User: Which surface does the minibinder cover on this target, an excinuclease ATPase subunit from Helicobacter, or possibly one domain of it?

Target: MKVCFVLLFCIMFYPLYADTQDIPLPNLKKSQSISKLHKNITLQFSKNPKRSILKKQGIIANKMASHVFKDSKEVCYMLFFSALKDLQTQALLLGGTKVGNIESYLNNSPKRITKYFQCKSGAMFSIVTLRADVR

Starting binder: VFFLLHASEREVKRIARRGIRRFKNNPGKLKAFMKFMLVVALIEMILYFQQNAPQQQLQQMIQQAIEQHKKEEKEVDEEFDN

Modelled complex:
Amino acid sequence: MKVCFVLLFCIMFYPLYADTQDIPLPNLKKSQSISKLHKNITLQFSKNPKRSILKKQGIIANKMASHVFKDSKEVCYMLFFSALKDLQTQALLLGGTKVGNIESYLNNSPKRITKYFQCKSGAMFSIVTLRADVR
Amino acid sequence: VFFLLHASEREVKRIARRGIRRFKNNPGKLKAFMKFMLVVALIEMILYFQQNAPQQQLQQMIQQAIEQHKKEEKEVDEEFDN
């Protein structure tokens, strides 16, 4: 009994390893998942226009899922679109129409999305984290 | 359980495929196997977030994982019905 408790305790302190991968951006116009996004909320990966008025800066979408029974790359794409929809939903609640300056935000570390987005994968799960501004 | 927590992604995928093939003719055992794998995945997620994230994000992510698992079980059941 005490040996089992010690093993559980060691598992709690064992650092879980998850590697960040750069996944090529999907074609948003051709993806079947585009139909799940809000059509009236514009998504923009470039910086906001210089004179733009922001409803809110730095909103976060953090999405995580198991990849045990699915391909890990497919899960990363699923999470990316789910995160985009989450950002759009937050924009709707704020009364905004545009989600701009969309960046990868894994580990509180912003990275511009130009050709790739970041997906962090452990042995059994994947994570996509996005940060954006609402206009 | 301990071997799955320390297994690579490749090994986890192999175990998952073997389990599906082994139990394909017994839906009750297949669902039990998938539930077991989900529980292990949730433990890994919880351990990861104990190191890295606020509790509110963890609760939302657990809910999403449960919803995905239910969808995957439904898809498996539909395949066996066909």

Reply: The site spans the target's strand residues Asn62 to Ser66, the loop from His67 to Lys70, the stretch from Lys120 to Ile127, and a segment near the N-terminus. Every structure here, and every gain, loss or neutral effect, is a computational estimate rather than a measurement.

User: What does Val40Ala + Gln55Pro do to the starting binder?

Reply: It gives a large predicted gain and becomes the parent sequence. The starting binder has no reliable placement, but now Ala40 in helix 3 rests against target Met124. Pro55, in helix 4, makes no lasting contact. Alanine favors helices more than valine does, and proline may stiffen the start of helix 4, but their contributions cannot be separated.

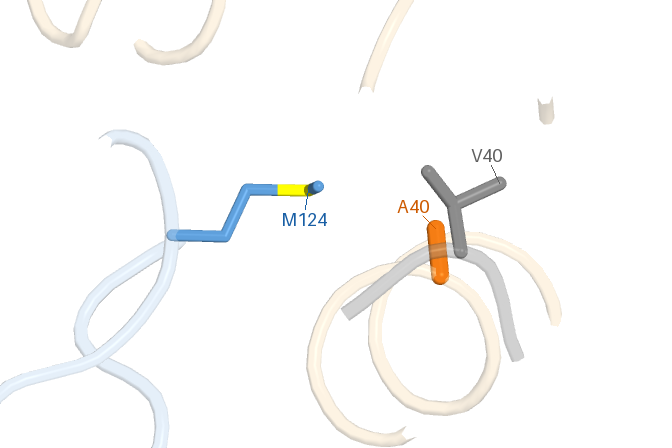
Val40Ala beside target Met124, with the old side chain gray, the new one orange and target residues blue. In every panel, a dashed line is a polar contact in that particular model; only those that persist from model to model count as bonds in the text.

User: And Asn52Asp + Gln64Leu?

Reply: A large predicted loss. In the parent sequence, Asn52 in helix 3 grazes target Leu16, and Gln64 in helix 4 lies against target Met64. This design has no dependable binding position, so it is unclear whether the added charge or the lost polar amide matters more.

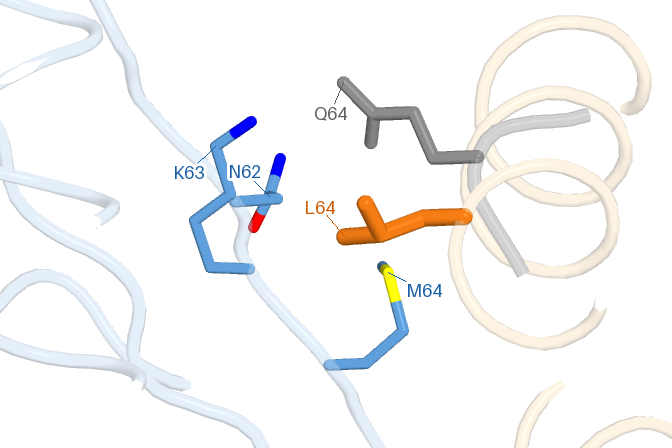
Gln64Leu laid onto the parent's pose, near target Asn62, Lys63 and Met64.

User: What about Ala7Pro + Glu44Val?

Reply: The predicted loss is large, and the placement becomes uncertain. Ala7, in a loop, only brushes target Ala123. Glu44 in helix 3 hydrogen-bonds to the backbone of target Ala123 and Met124 and lies against Phe125. Valine cannot make those side-chain bonds, though proline may also distort the loop.

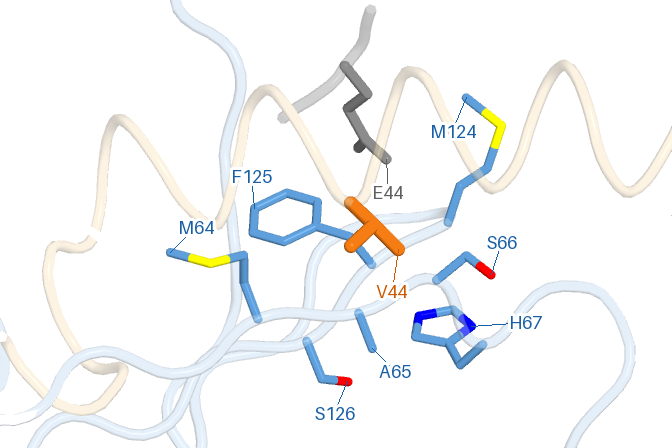
Glu44Val laid onto the parent's pose, near target Ser66, Met124 and Phe125.

User: How does Lys13Tyr + Gln51Arg fare?

Reply: It brings a large predicted loss. Lys13 in helix 2 normally hydrogen-bonds to target His67 and the backbone of His67 and Lys70, while Gln51 in helix 3 touches target Pro15 and bonds to the Leu16 backbone. The new design finds no clear position, perhaps because the bulkier replacements cannot reproduce that geometry.

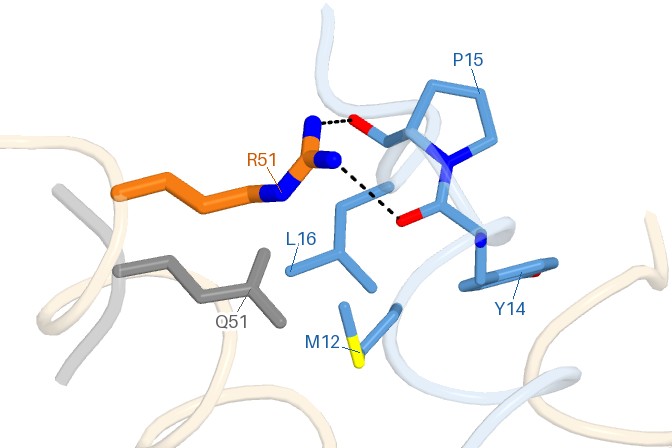
Gln51Arg near target Tyr14, Pro15 and Leu16.

User: What happens with Glu44Ala + Leu47His?

Reply: The prediction is essentially unchanged, so the parent sequence stays. In helix 3, Ala44 keeps contact with target Phe125 but gives up glutamate's backbone bonds. His47 still touches target Leu16, as leucine does, and adds contact with Ile11 and Met12 and hydrogen bonds to the backbone of Ile11 and Tyr14. These may compensate; either way, Glu44 is not indispensable.

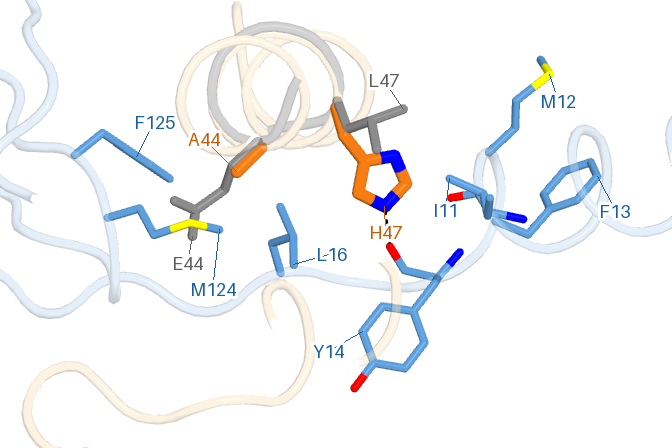
Glu44Ala + Leu47His with target Ile11, Tyr14, Leu16 and Phe125.

User: And Leu38Phe + Glu44Arg?

Reply: This pair in helix 3 causes a large predicted loss. Leu38 lies against target Phe69, whereas Phe38 only skims Ser66. Arg44 touches target Pro15, Met124 and Phe125 without glutamate's backbone bonds. Binder Leu4 and Val12 also lose target Met124 and Ala123, respectively, suggesting that the larger side chains shift the fit.

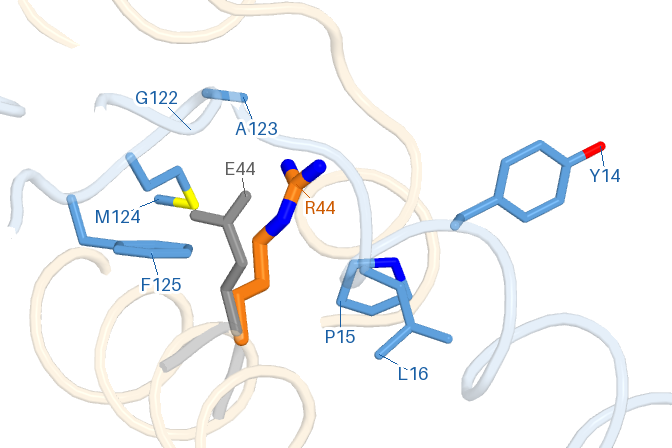
Glu44Arg among target Pro15, Ala123, Met124 and Phe125.

User: What does Ala16Phe + Phe49His do?

Reply: A large loss is predicted, with no settled binding position. In the parent sequence, Ala16 in helix 2 meets target Phe69, and Phe49 in helix 3 covers target Met64 and Ile127. A ring may crowd the first spot, while polar histidine probably suits the second, greasy one less well.

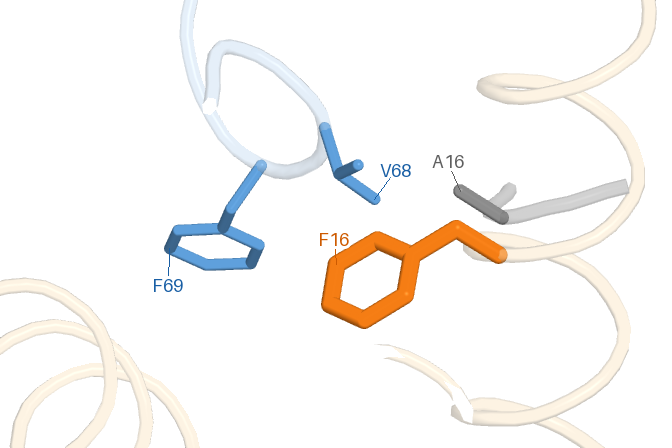
Ala16Phe beside target Val68 and Phe69.

User: How about Ala41Met + Glu72Tyr?

Reply: The result is a large predicted loss. Met41 in helix 3 extends alanine's contact with target Met124 to Ser66 and Phe125. Tyr72 in helix 4 keeps glutamate's hydrogen bond to the target Ser66 backbone but loses the one to its side chain. Binder Phe33 and Met37 come away from target Phe69 and Val68, so the added bulk may pry that hydrophobic patch apart.

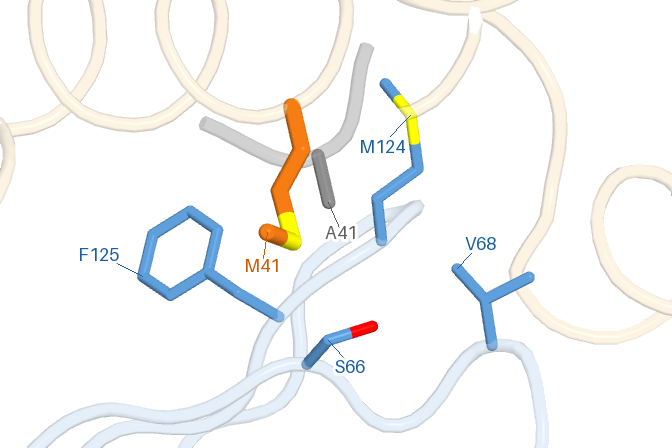
Ala41Met near target Ser66, Met124 and Phe125.

User: And Leu38Met + Ala65Leu?

Reply: It scores as a large predicted loss. Met38 in helix 3 has only a glancing contact with target Phe69, weaker than leucine's. Leu65 in helix 4 meets target Met64 more fully than alanine does, but binder Tyr48 and Gln51 lose target Leu16 and Pro15. Improving one local contact may displace others.

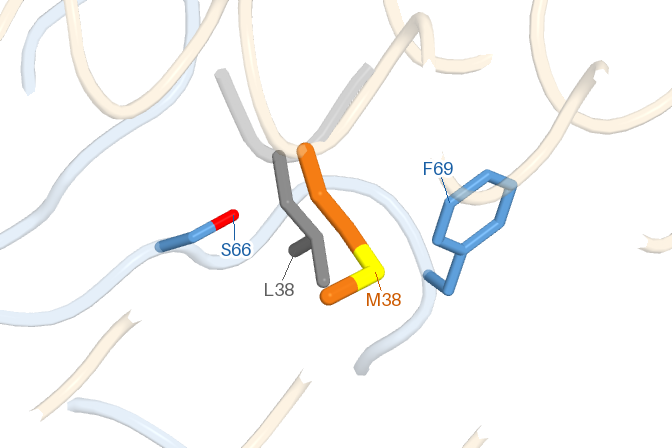
Leu38Met beside target Ser66 and Phe69.

User: What comes of Leu4Val + Glu72Phe?

Reply: A clear predicted loss. Val4 in helix 1 retains leucine's contact with target Met124. Phe72 lies against target Ala65, Ser66 and Lys70 but cannot form glutamate's hydrogen bonds to Ser66. That is a plausible cost, although the shorter residue at position 4 may contribute.

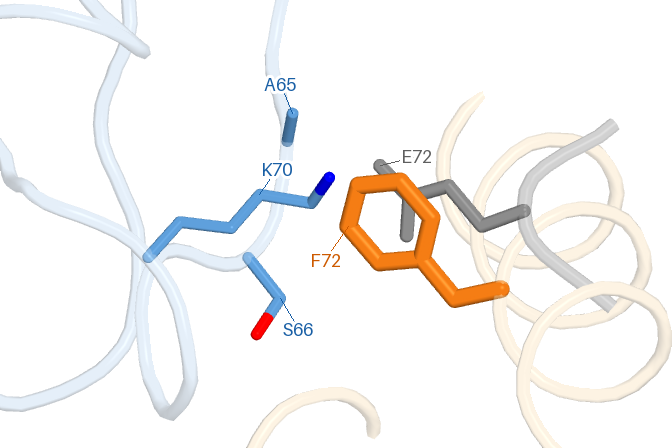
Glu72Phe against target Ala65, Ser66 and Lys70.

User: What about Glu44Val + Gln68Trp?

Reply: The predicted loss is large, and the binder is no longer reliably placed. Glu44's bonds to the target backbone are removed, and a large ring replaces Gln68, which sits in helix 4 against target Ala65. Since the design with Ala44 holds up, valine's branched shape may matter beyond the missing bonds, but it never appears alone.

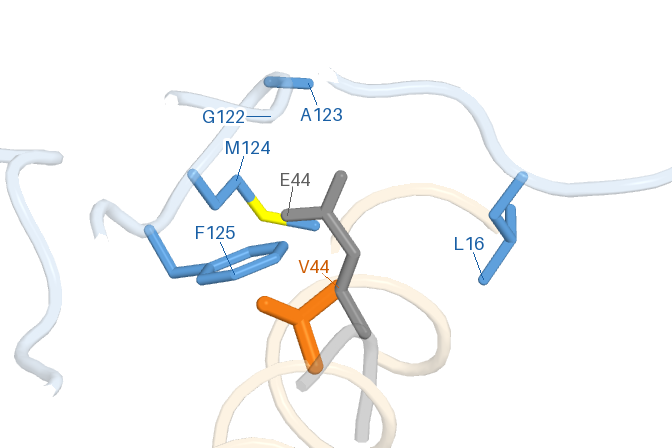
Glu44Val laid onto the parent's pose, near target Ala123, Met124 and Phe125.

User: How does Met34Lys + Ala40Leu compare?

Reply: It is neutral in the predictions and is not kept. Both helix 3 positions retain their partners: Lys34 touches target Phe69, presumably through its hydrocarbon stem, and Leu40 touches target Met124. Position 40 therefore seems not to require a tiny side chain.

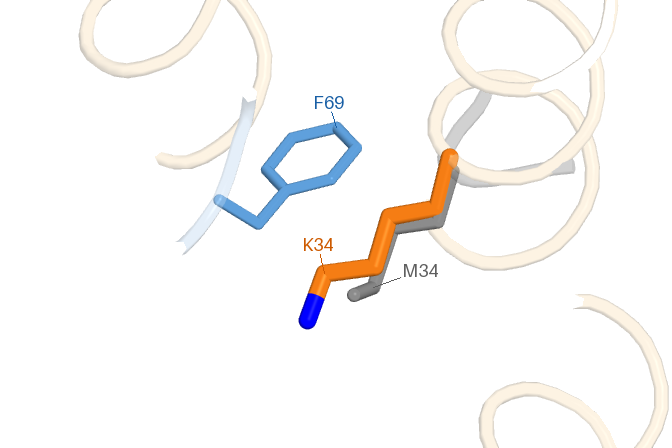
Met34Lys beside target Phe69.

User: And Ala16Gly + Met45Arg?

Reply: That gives a clear predicted loss. Without alanine's methyl group, Gly16 scarcely reaches target Phe69, and glycine may also loosen helix 2. In helix 3, Met45 bridges target Met64 and Phe125, whereas Arg45 keeps only Phe125. Both changes thin the hydrophobic contact.

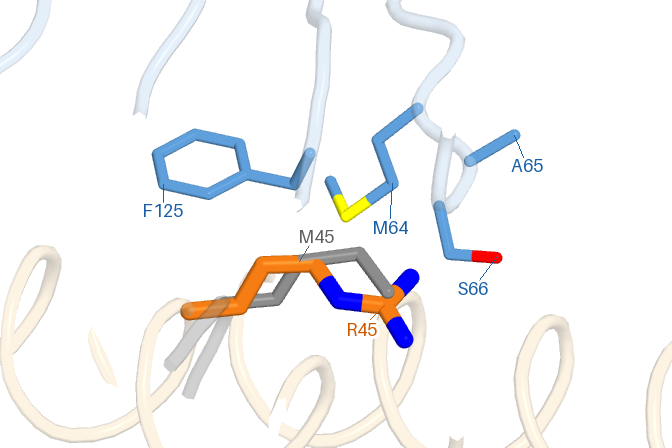
Met45Arg near target Met64 and Phe125.

User: What does Phe36Leu + Ala40Leu give?

Reply: A large predicted loss. Leu40 touches target Met124, as alanine does, and position 36 in helix 3 has no stable target contact before or after. Yet binder Phe49 loses target Ile127, and Gln64 loses target Met64. Leu40 is tolerated alongside Lys34, so suspicion falls on Phe36Leu. The local contacts do not explain it, but Phe36 may support the binder's fold.

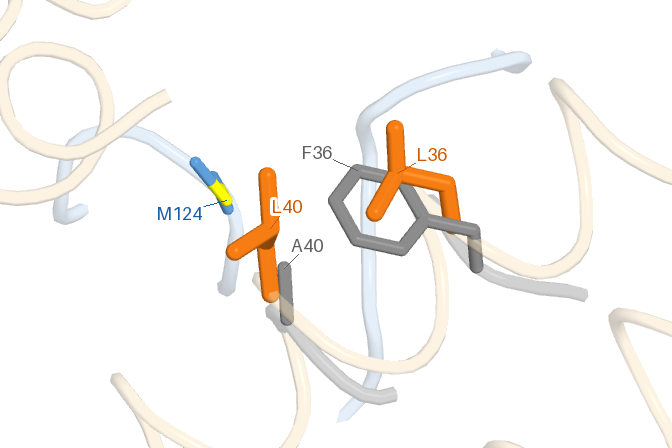
Phe36Leu + Ala40Leu with target Met124.

User: What about Met34Lys + Tyr48Asp?

Reply: This is a clear predicted gain, and the design becomes the parent sequence. Lys34 keeps methionine's contact with target Phe69. In helix 3, Tyr48 hydrogen-bonds to target Lys120 and touches Leu16, Ala18 and Phe125; Asp48 keeps Phe125 and forms a salt bridge with Lys120. Because Lys34 also appears in a neutral design, the charge pairing is the likelier cause, though it is not isolated.

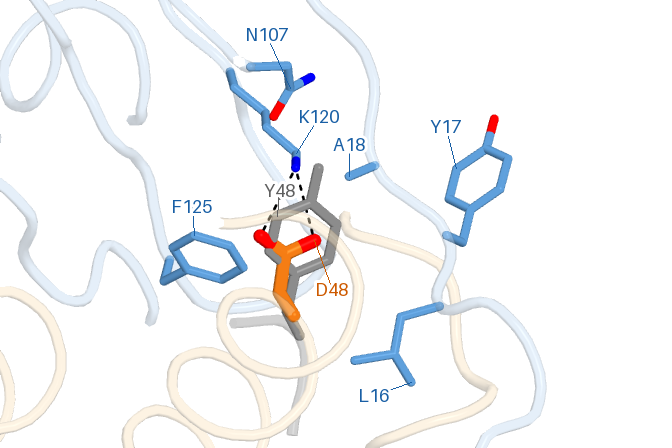
Tyr48Asp near target Leu16, Lys120 and Phe125.

User: How does Lys34Trp + Gln57Ser fare against that parent sequence?

Reply: It shows a large predicted loss and no trustworthy placement. Tryptophan may be too broad beside target Phe69, where slender methionine and lysine both fit. Serine may also be too short to preserve the hydrogen bond from Gln57, in helix 4, to target Asn62.

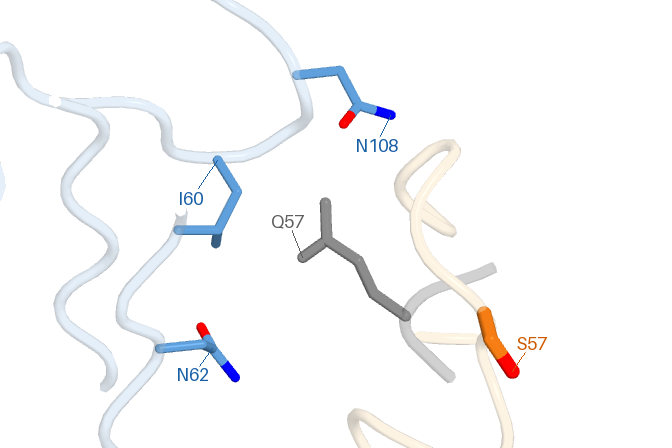
Gln57Ser near target Ile60, Asn62 and Asn108.

User: And Glu9Pro + Glu72Tyr?

Reply: A large loss is predicted. Pro9 keeps glutamate's contact with target His67 but drops its hydrogen bond to target Ser72, and may strain helix 2. Tyr72 exchanges the bonds to target Ser66 for contact with Phe69 and Lys70. Every design with a ring at binder position 72 loses ground, though always with a second change.

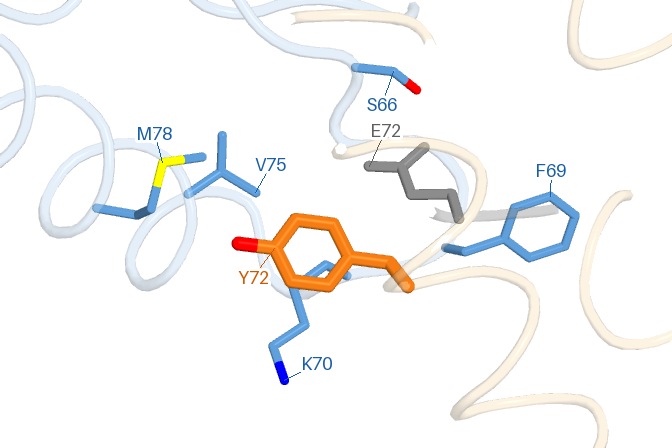
Glu72Tyr near target Ser66, Phe69 and Lys70, with the old binder laid onto the new pose.

User: What happens with Glu9Leu + Gln68Asn?

Reply: There is no appreciable predicted change, and the parent sequence stays. Leu9 still touches target His67, and Asn68 retains glutamine's contact with target Ala65. The bond to target Ser72 appears dispensable, so its absence alone probably does not explain the result with Pro9.

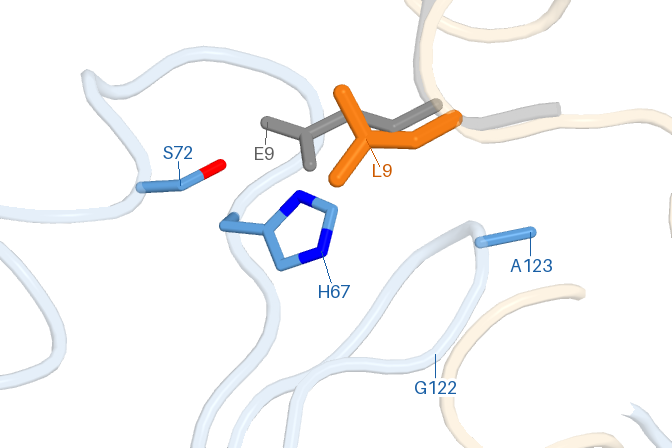
Glu9Leu near target His67 and Ser72.

User: How about Ser8Lys + Leu38Ile?

Reply: The predictions put it level with the parent sequence, which is retained. Loop position 8 just grazes target Ala123 with either side chain. Ile38 only brushes target Ser66 and Phe69, but binder Ala41 and Met45 gain contact with target Ser66 and Ala65, possibly compensating. Weaker contact between position 38 and Phe69 does not by itself dictate a loss.

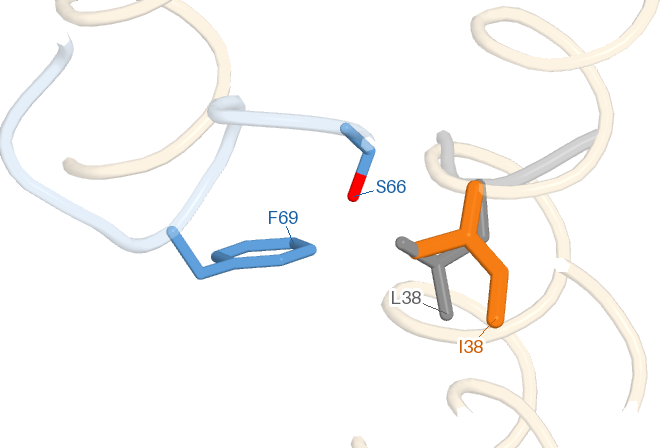
Leu38Ile beside target Ser66 and Phe69.

User: Which design comes out best overall?

Reply: The one carrying Met34Lys + Val40Ala + Tyr48Asp + Gln55Pro, a large predicted gain over the start, with a confidently modelled interface.

Final binder: VFFLLHASEREVKRIARRGIRRFKNNPGKLKAFKKFMLVAALIEMILDFQQNAPPQQLQQMIQQAIEQHKKEEKEVDEEFDN

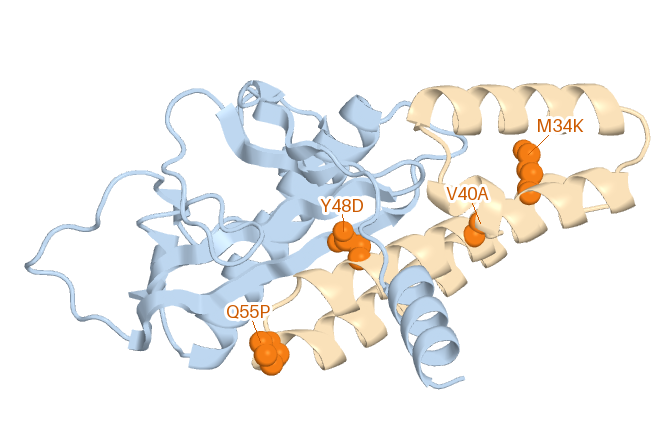
The whole final complex, with the target pale blue, the binder pale orange and side chains that differ from the start as orange spheres.

User: What does this target want from a binder?

Reply: The predictions favor hydrophobic cover in three places. Target Val68 and Phe69 are met by a cluster including binder Ala16, Ile20, Phe33, Met37, Leu38 and the stem of Lys34. Target Met124 takes binder Leu4, Val12, Ala40 and Ala41. Target Met64, Phe125 and Ile127 are covered by binder Met45 and Phe49.

Around these patches, the predictions favor polar partners: an acidic residue at binder position 48 for target Lys120, Lys13 for the His67 loop, Glu72 for Ser66, and Gln57 and Gln64 for Asn62. Binder Glu44 suits the backbone of target Ala123 and Met124, although alanine is tolerated there together with His47.

Designs fare worse with rings at binder positions 13, 16, 34, 38, 68 or 72, valine or arginine at 44, methionine at 41, glycine at 16, proline at 7 or 9, or polar replacements at 45 and 49. Phe36 also looks worth keeping despite making no steady contact. Because the changes come in pairs, these are predicted preferences rather than established effects of single residues.